The site examined here poses a mixed chemical problem. Aromatic and aliphatic side chains lie on strands and neighbouring loops, interrupted by a histidine and a lysine, so a binder must cover greasy surface while still satisfying polar groups. The target was a BC1872 family protein from *Brevibacillus*, and the binder was an 80-residue minibinder. Structures and binding effects alike were computed, not measured; however plausible, they remain predictions.

Target sequence: MTEQQIIKTLGEKVMGWEPFFHEGMQLWGWKQELPYYFTSGWNPLKNVEHAWKLVEKFEQYSILKGKFEENQTVSLYNNGWHAGTGKTICEAAVNAAMNYVKKSSV
Starting binder sequence: MKLPRTREEVREFLKENFPELLEAVERNGVLFISPPKKEGDPYALLEYVNFEKGTLRPVPISVDASPEEIAAAIEEELSR

Computed backbone of the complex, before any changes:
Amino acid sequence: MTEQQIIKTLGEKVMGWEPFFHEGMQLWGWKQELPYYFTSGWNPLKNVEHAWKLVEKFEQYSILKGKFEENQTVSLYNNGWHAGTGKTICEAAVNAAMNYVKKSSV
Amino acid sequence: MKLPRTREEVREFLKENFPELLEAVERNGVLFISPPKKEGDPYALLEYVNFEKGTLRPVPISVDASPEEIAAAIEEELSR
Repeated sequence: MTEQQIIKTLGEKVMGWEPFFHEGMQLWGWKQELPYYFTSGWNPLKNVEHAWKLVEKFEQYSILKGKFEENQTVSLYNNGWHAGTGKTICEAAVNAAMNYVKKSSV
Repeated sequence: MKLPRTREEVREFLKENFPELLEAVERNGVLFISPPKKEGDPYALLEYVNFEKGTLRPVPISVDASPEEIAAAIEEELSR
């Protein structure tokens, strides 16, 4: 999946945001509590504050990194645990959330 | 006064009436004024797009708003 496809999936499937098209800007965005994001303006792979919004949607979470380990592990709970790893907390959280989405859609 | 409707109409309105405010808006964004979706609705939407944050904040503005009321609403959005 591309980065854009991942971001679109997480905004819709995890955050539950409603897509809209802004005619003046000719861009897609998501409705949620103000301010609304354009899809280009929300990136949980790169922005830790955006990644935290993903994590906060789950009932429980854990974050684990050993001092001498390269990767972090994020685990997210909603009707079972879903884990992801990555070099950054953003990547680990996104990978965990995507594993949640993949398991839930099948 | 009729509310400006297009991006260019909004820009020209600000340039003529509040040129310093136009500079503040365009530093990091752009403004739109969208008409009411329903005829007779007393509110249009003032929409500030923030390029740095990639966000949109629509807020209501009266269709009968004076130039000063339009400017005040814009100043409030810029102060957020």

In the starting model, the binder's third strand ran alongside the target's strand residues 36–38. Binder Gly54 and Leu56 made backbone hydrogen bonds to target Phe38 and Tyr36, respectively. Leu56 also covered target Phe20, His22, Tyr36 and Phe38. Around it, binder Thr55 touched target Pro35 and Tyr37, Arg57 touched Leu34 and Pro35, and Pro58 touched Leu34 and Tyr36. From the first two strands, binder Phe32 met target His22, Gly24 and Met25, Glu47 hydrogen-bonded to His22, and Val49 met Met25 and Phe38. This design was the first incumbent.

Trial 1 combined G54L/L56I/R57H. Owing to these replacements, the complex was predicted to weaken. The incumbent's Gly54 and Leu56 had supplied backbone hydrogen bonds, and Leu56 and Arg57 had covered target side chains; the variant's placement was too uncertain to assign new contacts. Altered side-chain size along the strand may have contributed, but the three effects could not be separated. The incumbent was retained.

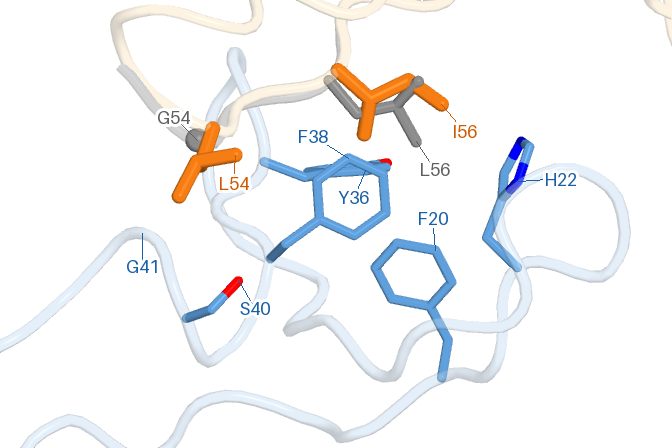
G54L and L56I near target Phe20, His22, Tyr36, Phe38, Ser40 and Gly41, with old side chains gray, new ones orange and target residues blue. These views use one predicted model apiece and draw its polar contacts as dashes; the discussion ignores those that don't recur across predictions.

Trial 2 combined F32Q/K53N/R57E. Following these replacements, the complex showed severely impaired predicted binding. Binder Phe32 had covered target His22, Gly24 and Met25, Arg57 had touched Leu34 and Pro35, and Lys53 had only grazed Gly41. No reliable new arrangement emerged. A polar amide was probably a poor substitute for the phenyl ring beside Met25, although the other changes may have shared the cost. The incumbent stood.

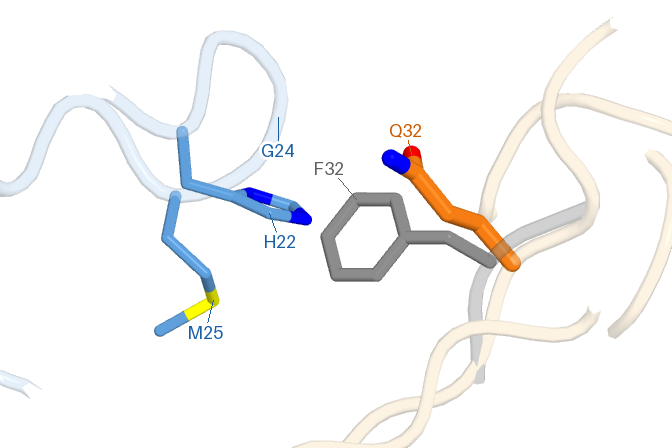
F32Q laid onto the earlier design's pose, near target His22, Gly24 and Met25.

Trial 3 paired T55V/R57M. Scored against the incumbent, the verdict was a large predicted loss. Binder Thr55 had rested against target Pro35 and Tyr37, and Arg57 against Leu34 and Pro35. With the variant's pose unresolved, the contacts did not explain why two more hydrophobic side chains should fare so badly. The incumbent was unchanged.

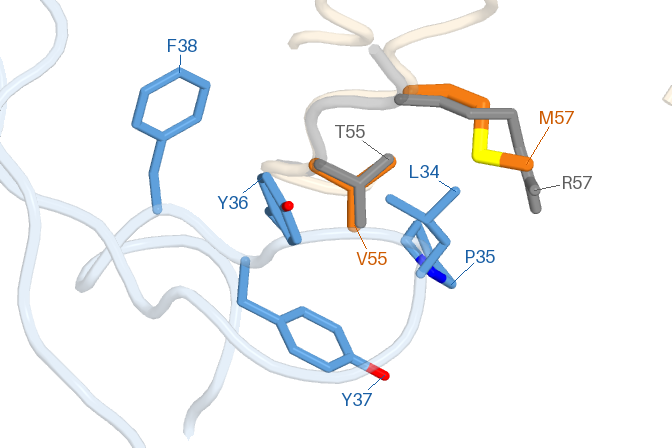
T55V and R57M near target Leu34, Pro35, Tyr36, Tyr37 and Phe38.

Trial 4 combined E47L/G54T/P58V. Logged against the incumbent, predicted affinity for the target was much worse. Binder Glu47 had hydrogen-bonded to target His22, Gly54 had paired through its backbone with Phe38, and Pro58 had covered Leu34 and Tyr36. The new contacts could not be assigned with confidence. Leucine cannot replace glutamate's side-chain hydrogen bond, a likely but unisolated contribution to the loss. The incumbent remained in place.

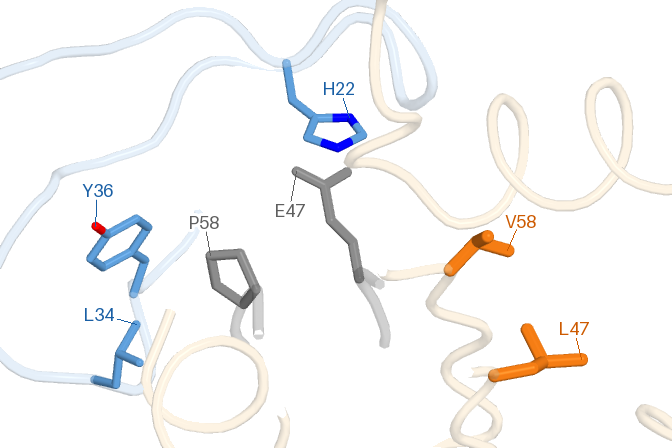
P58V and E47L laid onto the earlier design's pose, near target His22, Leu34 and Tyr36.

Trial 5 paired F32L/G54F. Given these replacements, the model expected greatly diminished binding. Binder Phe32 had lain against target His22, Gly24 and Met25, while Gly54 had contributed its backbone hydrogen bond to Phe38. The variant had no dependable pose. Leucine kept position 32 hydrophobic but removed its aromatic ring, which may have mattered; the bulky addition at 54 was an equally open explanation. The incumbent was kept.

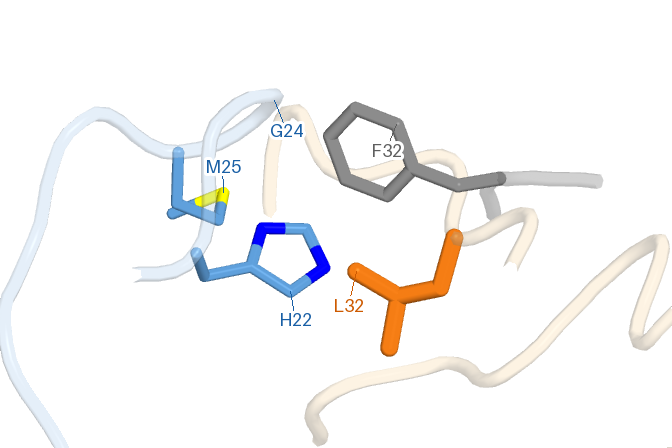
F32L laid onto the earlier design's pose, near target His22, Gly24 and Met25.

Trial 6 combined F32E/V49W/T55Y. Owing to these replacements, the complex was predicted to weaken greatly. Lost certainty extended across binder Phe32's contacts with target His22, Gly24 and Met25, Val49's with Met25 and Phe38, and Thr55's with Pro35 and Tyr37. A charged group at 32 was probably ill suited to the hydrophobic part of this surface, though two much larger side chains were introduced at the same time. The incumbent did not change.

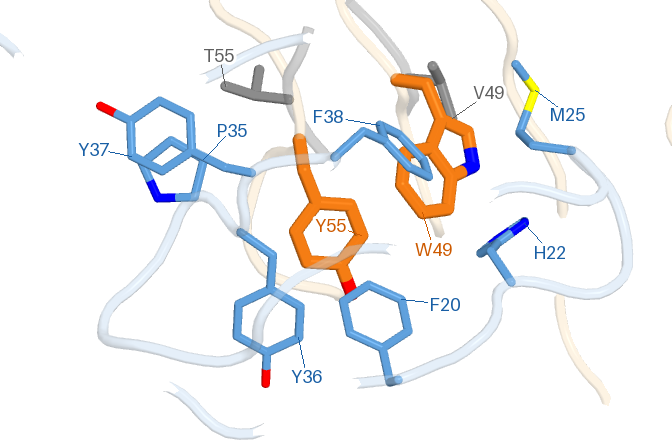
V49W and T55Y laid onto the earlier design's pose, near target Phe20, His22, Met25, Pro35, Tyr36, Tyr37 and Phe38.

Trial 7 paired R57M/P58I. Following these replacements, the complex showed improved predicted binding. Binder Met57 still covered target Leu34 and Pro35, as Arg57 had, and Ile58 kept Pro58's contacts with Leu34 and Tyr36. Uncharged, hydrophobic side chains plausibly suited these neighbours better, but the pair did not reveal which replacement helped. Both were carried forward in a new incumbent.

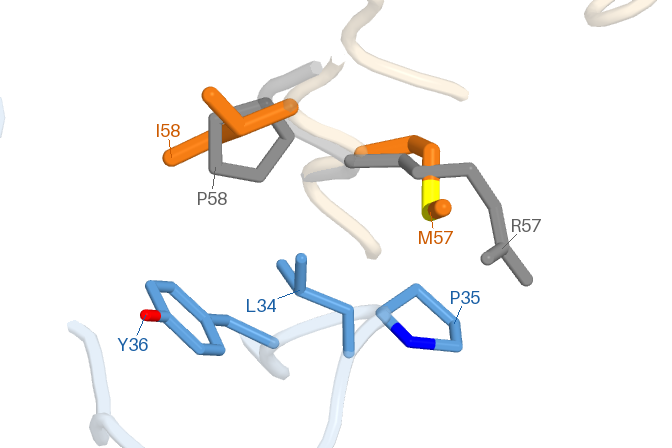
R57M and P58I near target Leu34, Pro35 and Tyr36.

Trial 8 paired F32A/M57R, the second restoring the original arginine. Scored against the new incumbent, the verdict was a large predicted loss. Binder Phe32 had covered target His22, Gly24 and Met25, and Met57 had covered Leu34 and Pro35; neither set of contacts could be placed reliably in the variant. Alanine's small side chain probably left much of the phenyl contact unfilled, but the returned charge may also have contributed. The incumbent was retained.

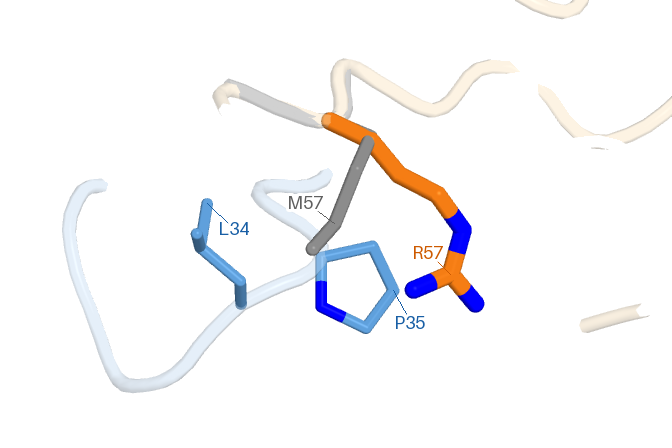
M57R near target Leu34 and Pro35.

Trial 9 combined R7K/V49K/G54N. Logged against the incumbent, predicted affinity was much worse. Binder Arg7 had made no steady target contact, whereas Val49 had covered target Met25 and Phe38 and Gly54 had formed a backbone hydrogen bond to Phe38. The new pose was unresolved. Placing lysine's charge against Met25 and Phe38 was a likely liability, though not an isolated one. The incumbent stayed.

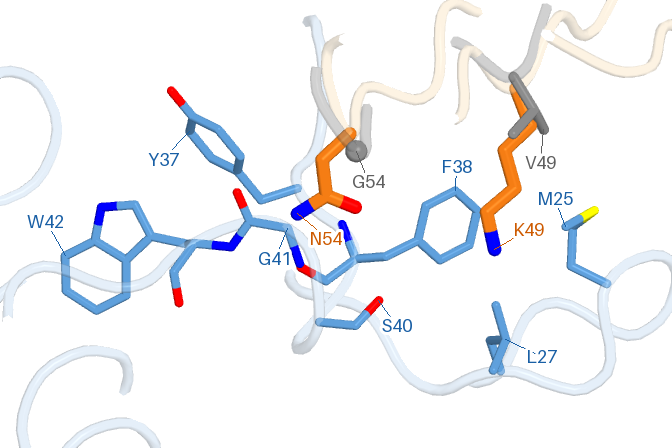
G54N and V49K laid onto the earlier design's pose, near target Met25, Leu27, Tyr37, Phe38, Ser40, Gly41 and Trp42.

Trial 10 combined K53R/G54M/S79A. Given these replacements, the model expected improved binding. Binder Met54 kept the backbone hydrogen bond to target Phe38 and added side-chain contact with it. Arg53 made only slight contact with Gly41, losing Lys53's marginal touch on Tyr37, while position 79 remained away from the target. Unchanged binder Phe51 also gained contact with Met25. The added hydrophobic contact at 54 was a plausible contributor, not a proven sole cause. All three replacements entered the new incumbent.

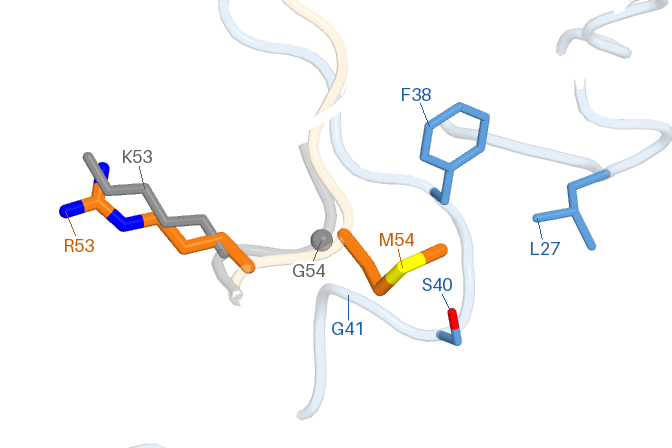
G54M and K53R near target Leu27, Phe38, Ser40 and Gly41.

Trial 11 combined F32H/E47H/V49M. Owing to these replacements, the complex was predicted to weaken greatly. The incumbent had used Phe32 against target His22, Gly24 and Met25, Glu47 to hydrogen-bond His22, and Val49 against Met25 and Phe38. No trustworthy replacement contacts appeared. Histidine at 47 removed glutamate's negative charge beside His22, a possible cost that the combined changes left unproved. The incumbent survived.

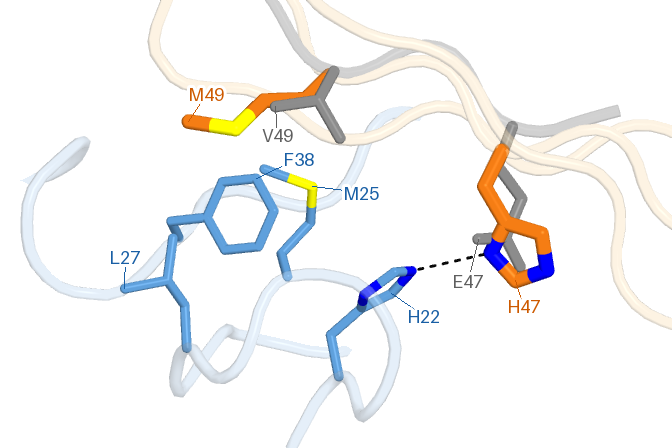
V49M and E47H near target His22, Met25, Leu27 and Phe38.

Trial 12 paired V30A/L31V. Following these replacements, the complex showed improved predicted binding. Binder Val30 had made only marginal contact with target Met25, which Ala30 gave up; position 31 had no steady target contact before or after. The direct contacts therefore did not explain the gain. Both replacements were carried into the new incumbent.

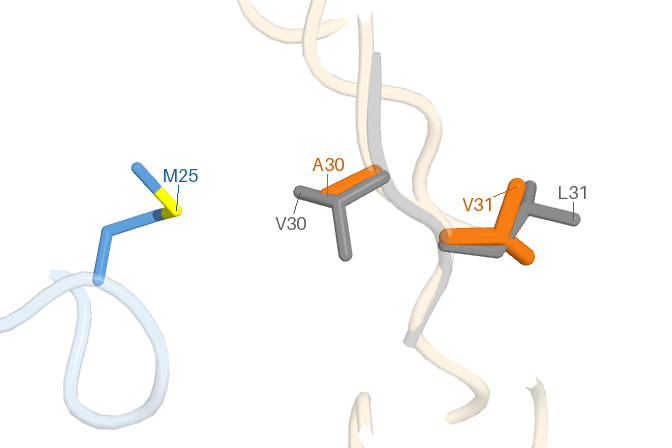
V30A and L31V near target Met25.

Trial 13 paired V49L/M54L. Scored against the incumbent, the verdict was a large predicted loss. Binder Leu49 still touched target Met25 and Phe38. Leu54 retained the backbone hydrogen bond to Phe38, but its side chain contacted Ser40 and Gly41 instead of Phe38. Loss of that hydrophobic side-chain contact may have mattered, without establishing the share owed to V49L. The incumbent held.

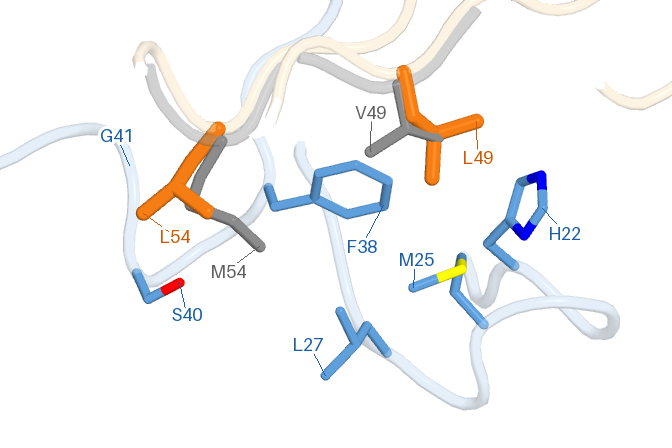
M54L and V49L near target His22, Met25, Leu27, Phe38, Ser40 and Gly41.

Trial 14 paired R53Y/M54L. Logged against the incumbent, predicted affinity was worse, though not drastically so. Binder Tyr53, like Arg53, only grazed target Gly41. Leu54 again kept its backbone bond to Phe38 while its side chain moved to Ser40 and Gly41. The repeated loss of side-chain contact with Phe38 was consistent with a preference for methionine, but R53Y prevented a clean assignment. The incumbent was unchanged.

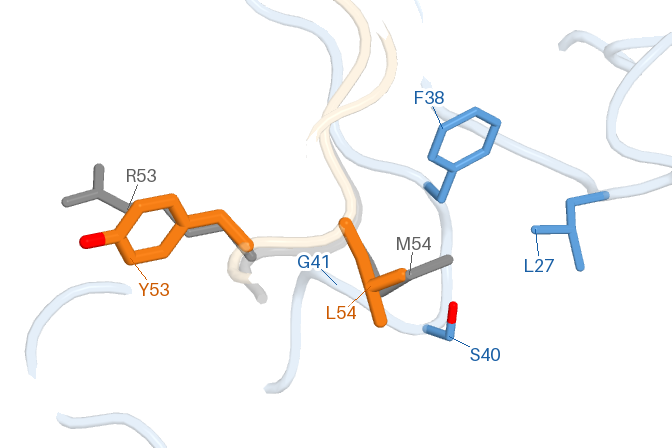
M54L and R53Y near target Leu27, Phe38, Ser40 and Gly41.

Trial 15 combined F32T/L56M/M57F. Given these replacements, the model expected greatly diminished binding. Binder Phe32 had covered target His22, Gly24 and Met25; Leu56 had covered Phe20, His22, Tyr36 and Phe38 while pairing through its backbone with Tyr36; and Met57 had met Leu34 and Pro35. The variant's pose was unreliable. Threonine's smaller, more polar side chain probably served position 32 poorly, but all three sites were implicated. The incumbent was kept.

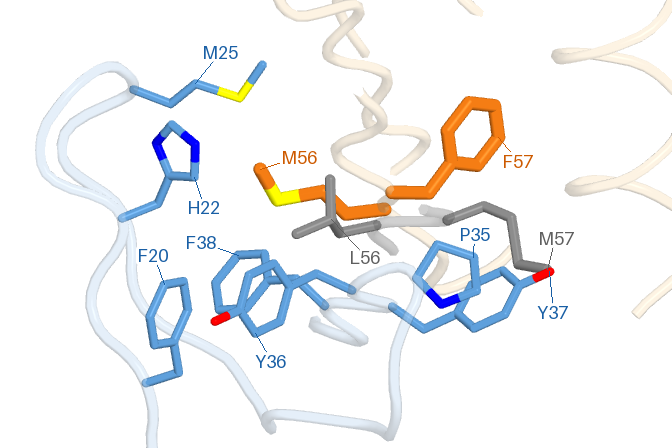
L56M and M57F near target Phe20, His22, Met25, Pro35, Tyr36, Tyr37 and Phe38.

Trial 16 combined F32Y/E47A/L56N. Owing to these replacements, the complex was predicted to weaken greatly. Binder Phe32's contacts with target His22, Gly24 and Met25, Glu47's hydrogen bond to His22, and Leu56's broad hydrophobic contacts could no longer be assigned confidently. Polar asparagine was probably a poor match for the aromatic surroundings of Leu56, although the other replacements may have added to the loss. The incumbent again remained.

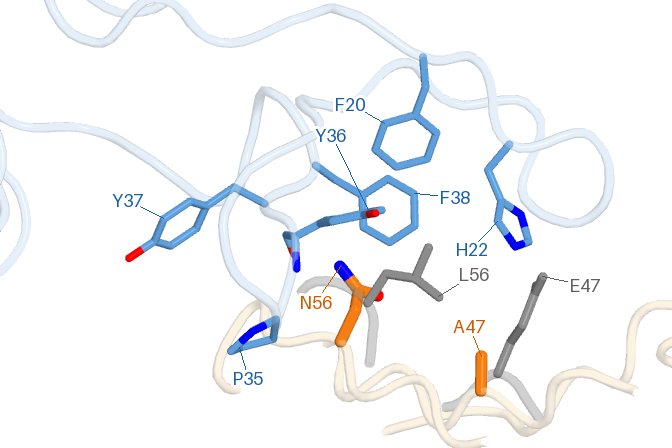
L56N and E47A laid onto the earlier design's pose, near target Phe20, His22, Tyr36, Tyr37, Phe38 and Pro35.

The overall best was therefore the incumbent established in trial 12, carrying V30A/L31V/K53R/G54M/R57M/P58I/S79A. Its predicted binding was far better than that of the starting design, and its modelled interface was confident.

Final binder sequence: MKLPRTREEVREFLKENFPELLEAVERNGAVFISPPKKEGDPYALLEYVNFERMTLMIVPISVDASPEEIAAAIEEELAR

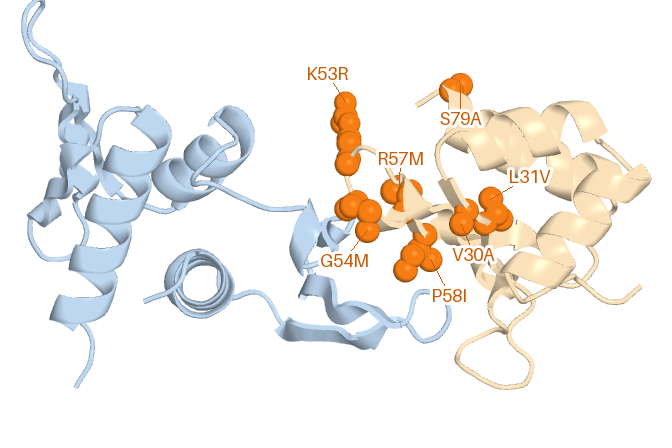
The whole final complex, with the target pale blue, the binder pale orange and side chains that differ from the start shown as orange spheres.

The predictions favored a largely hydrophobic binder surface with a polar contact at target His22. Phenylalanine was the best-supported choice at binder position 32: every tested substitute accompanied a large loss, but always alongside other replacements. Glu47 likewise merited retention for its hydrogen bond to His22, and Val49 for its contacts with target Met25 and Phe38. Leu56 joined hydrophobic coverage to backbone pairing, making it a poor place for casual substitution. Thr55 also merited caution. At 54, methionine was favored over the original glycine within a successful combination, whereas leucine appeared only in losing ones. Methionine at 57 and isoleucine at 58 were favored together beside target Leu34, Pro35 and Tyr36. Polar or charged replacements within the hydrophobic contacts were best avoided, as was the assumption that any hydrophobic side chain would do. Gains involving positions 30, 31 and 79 lacked a direct-contact explanation, so they offered no firm rule about target recognition.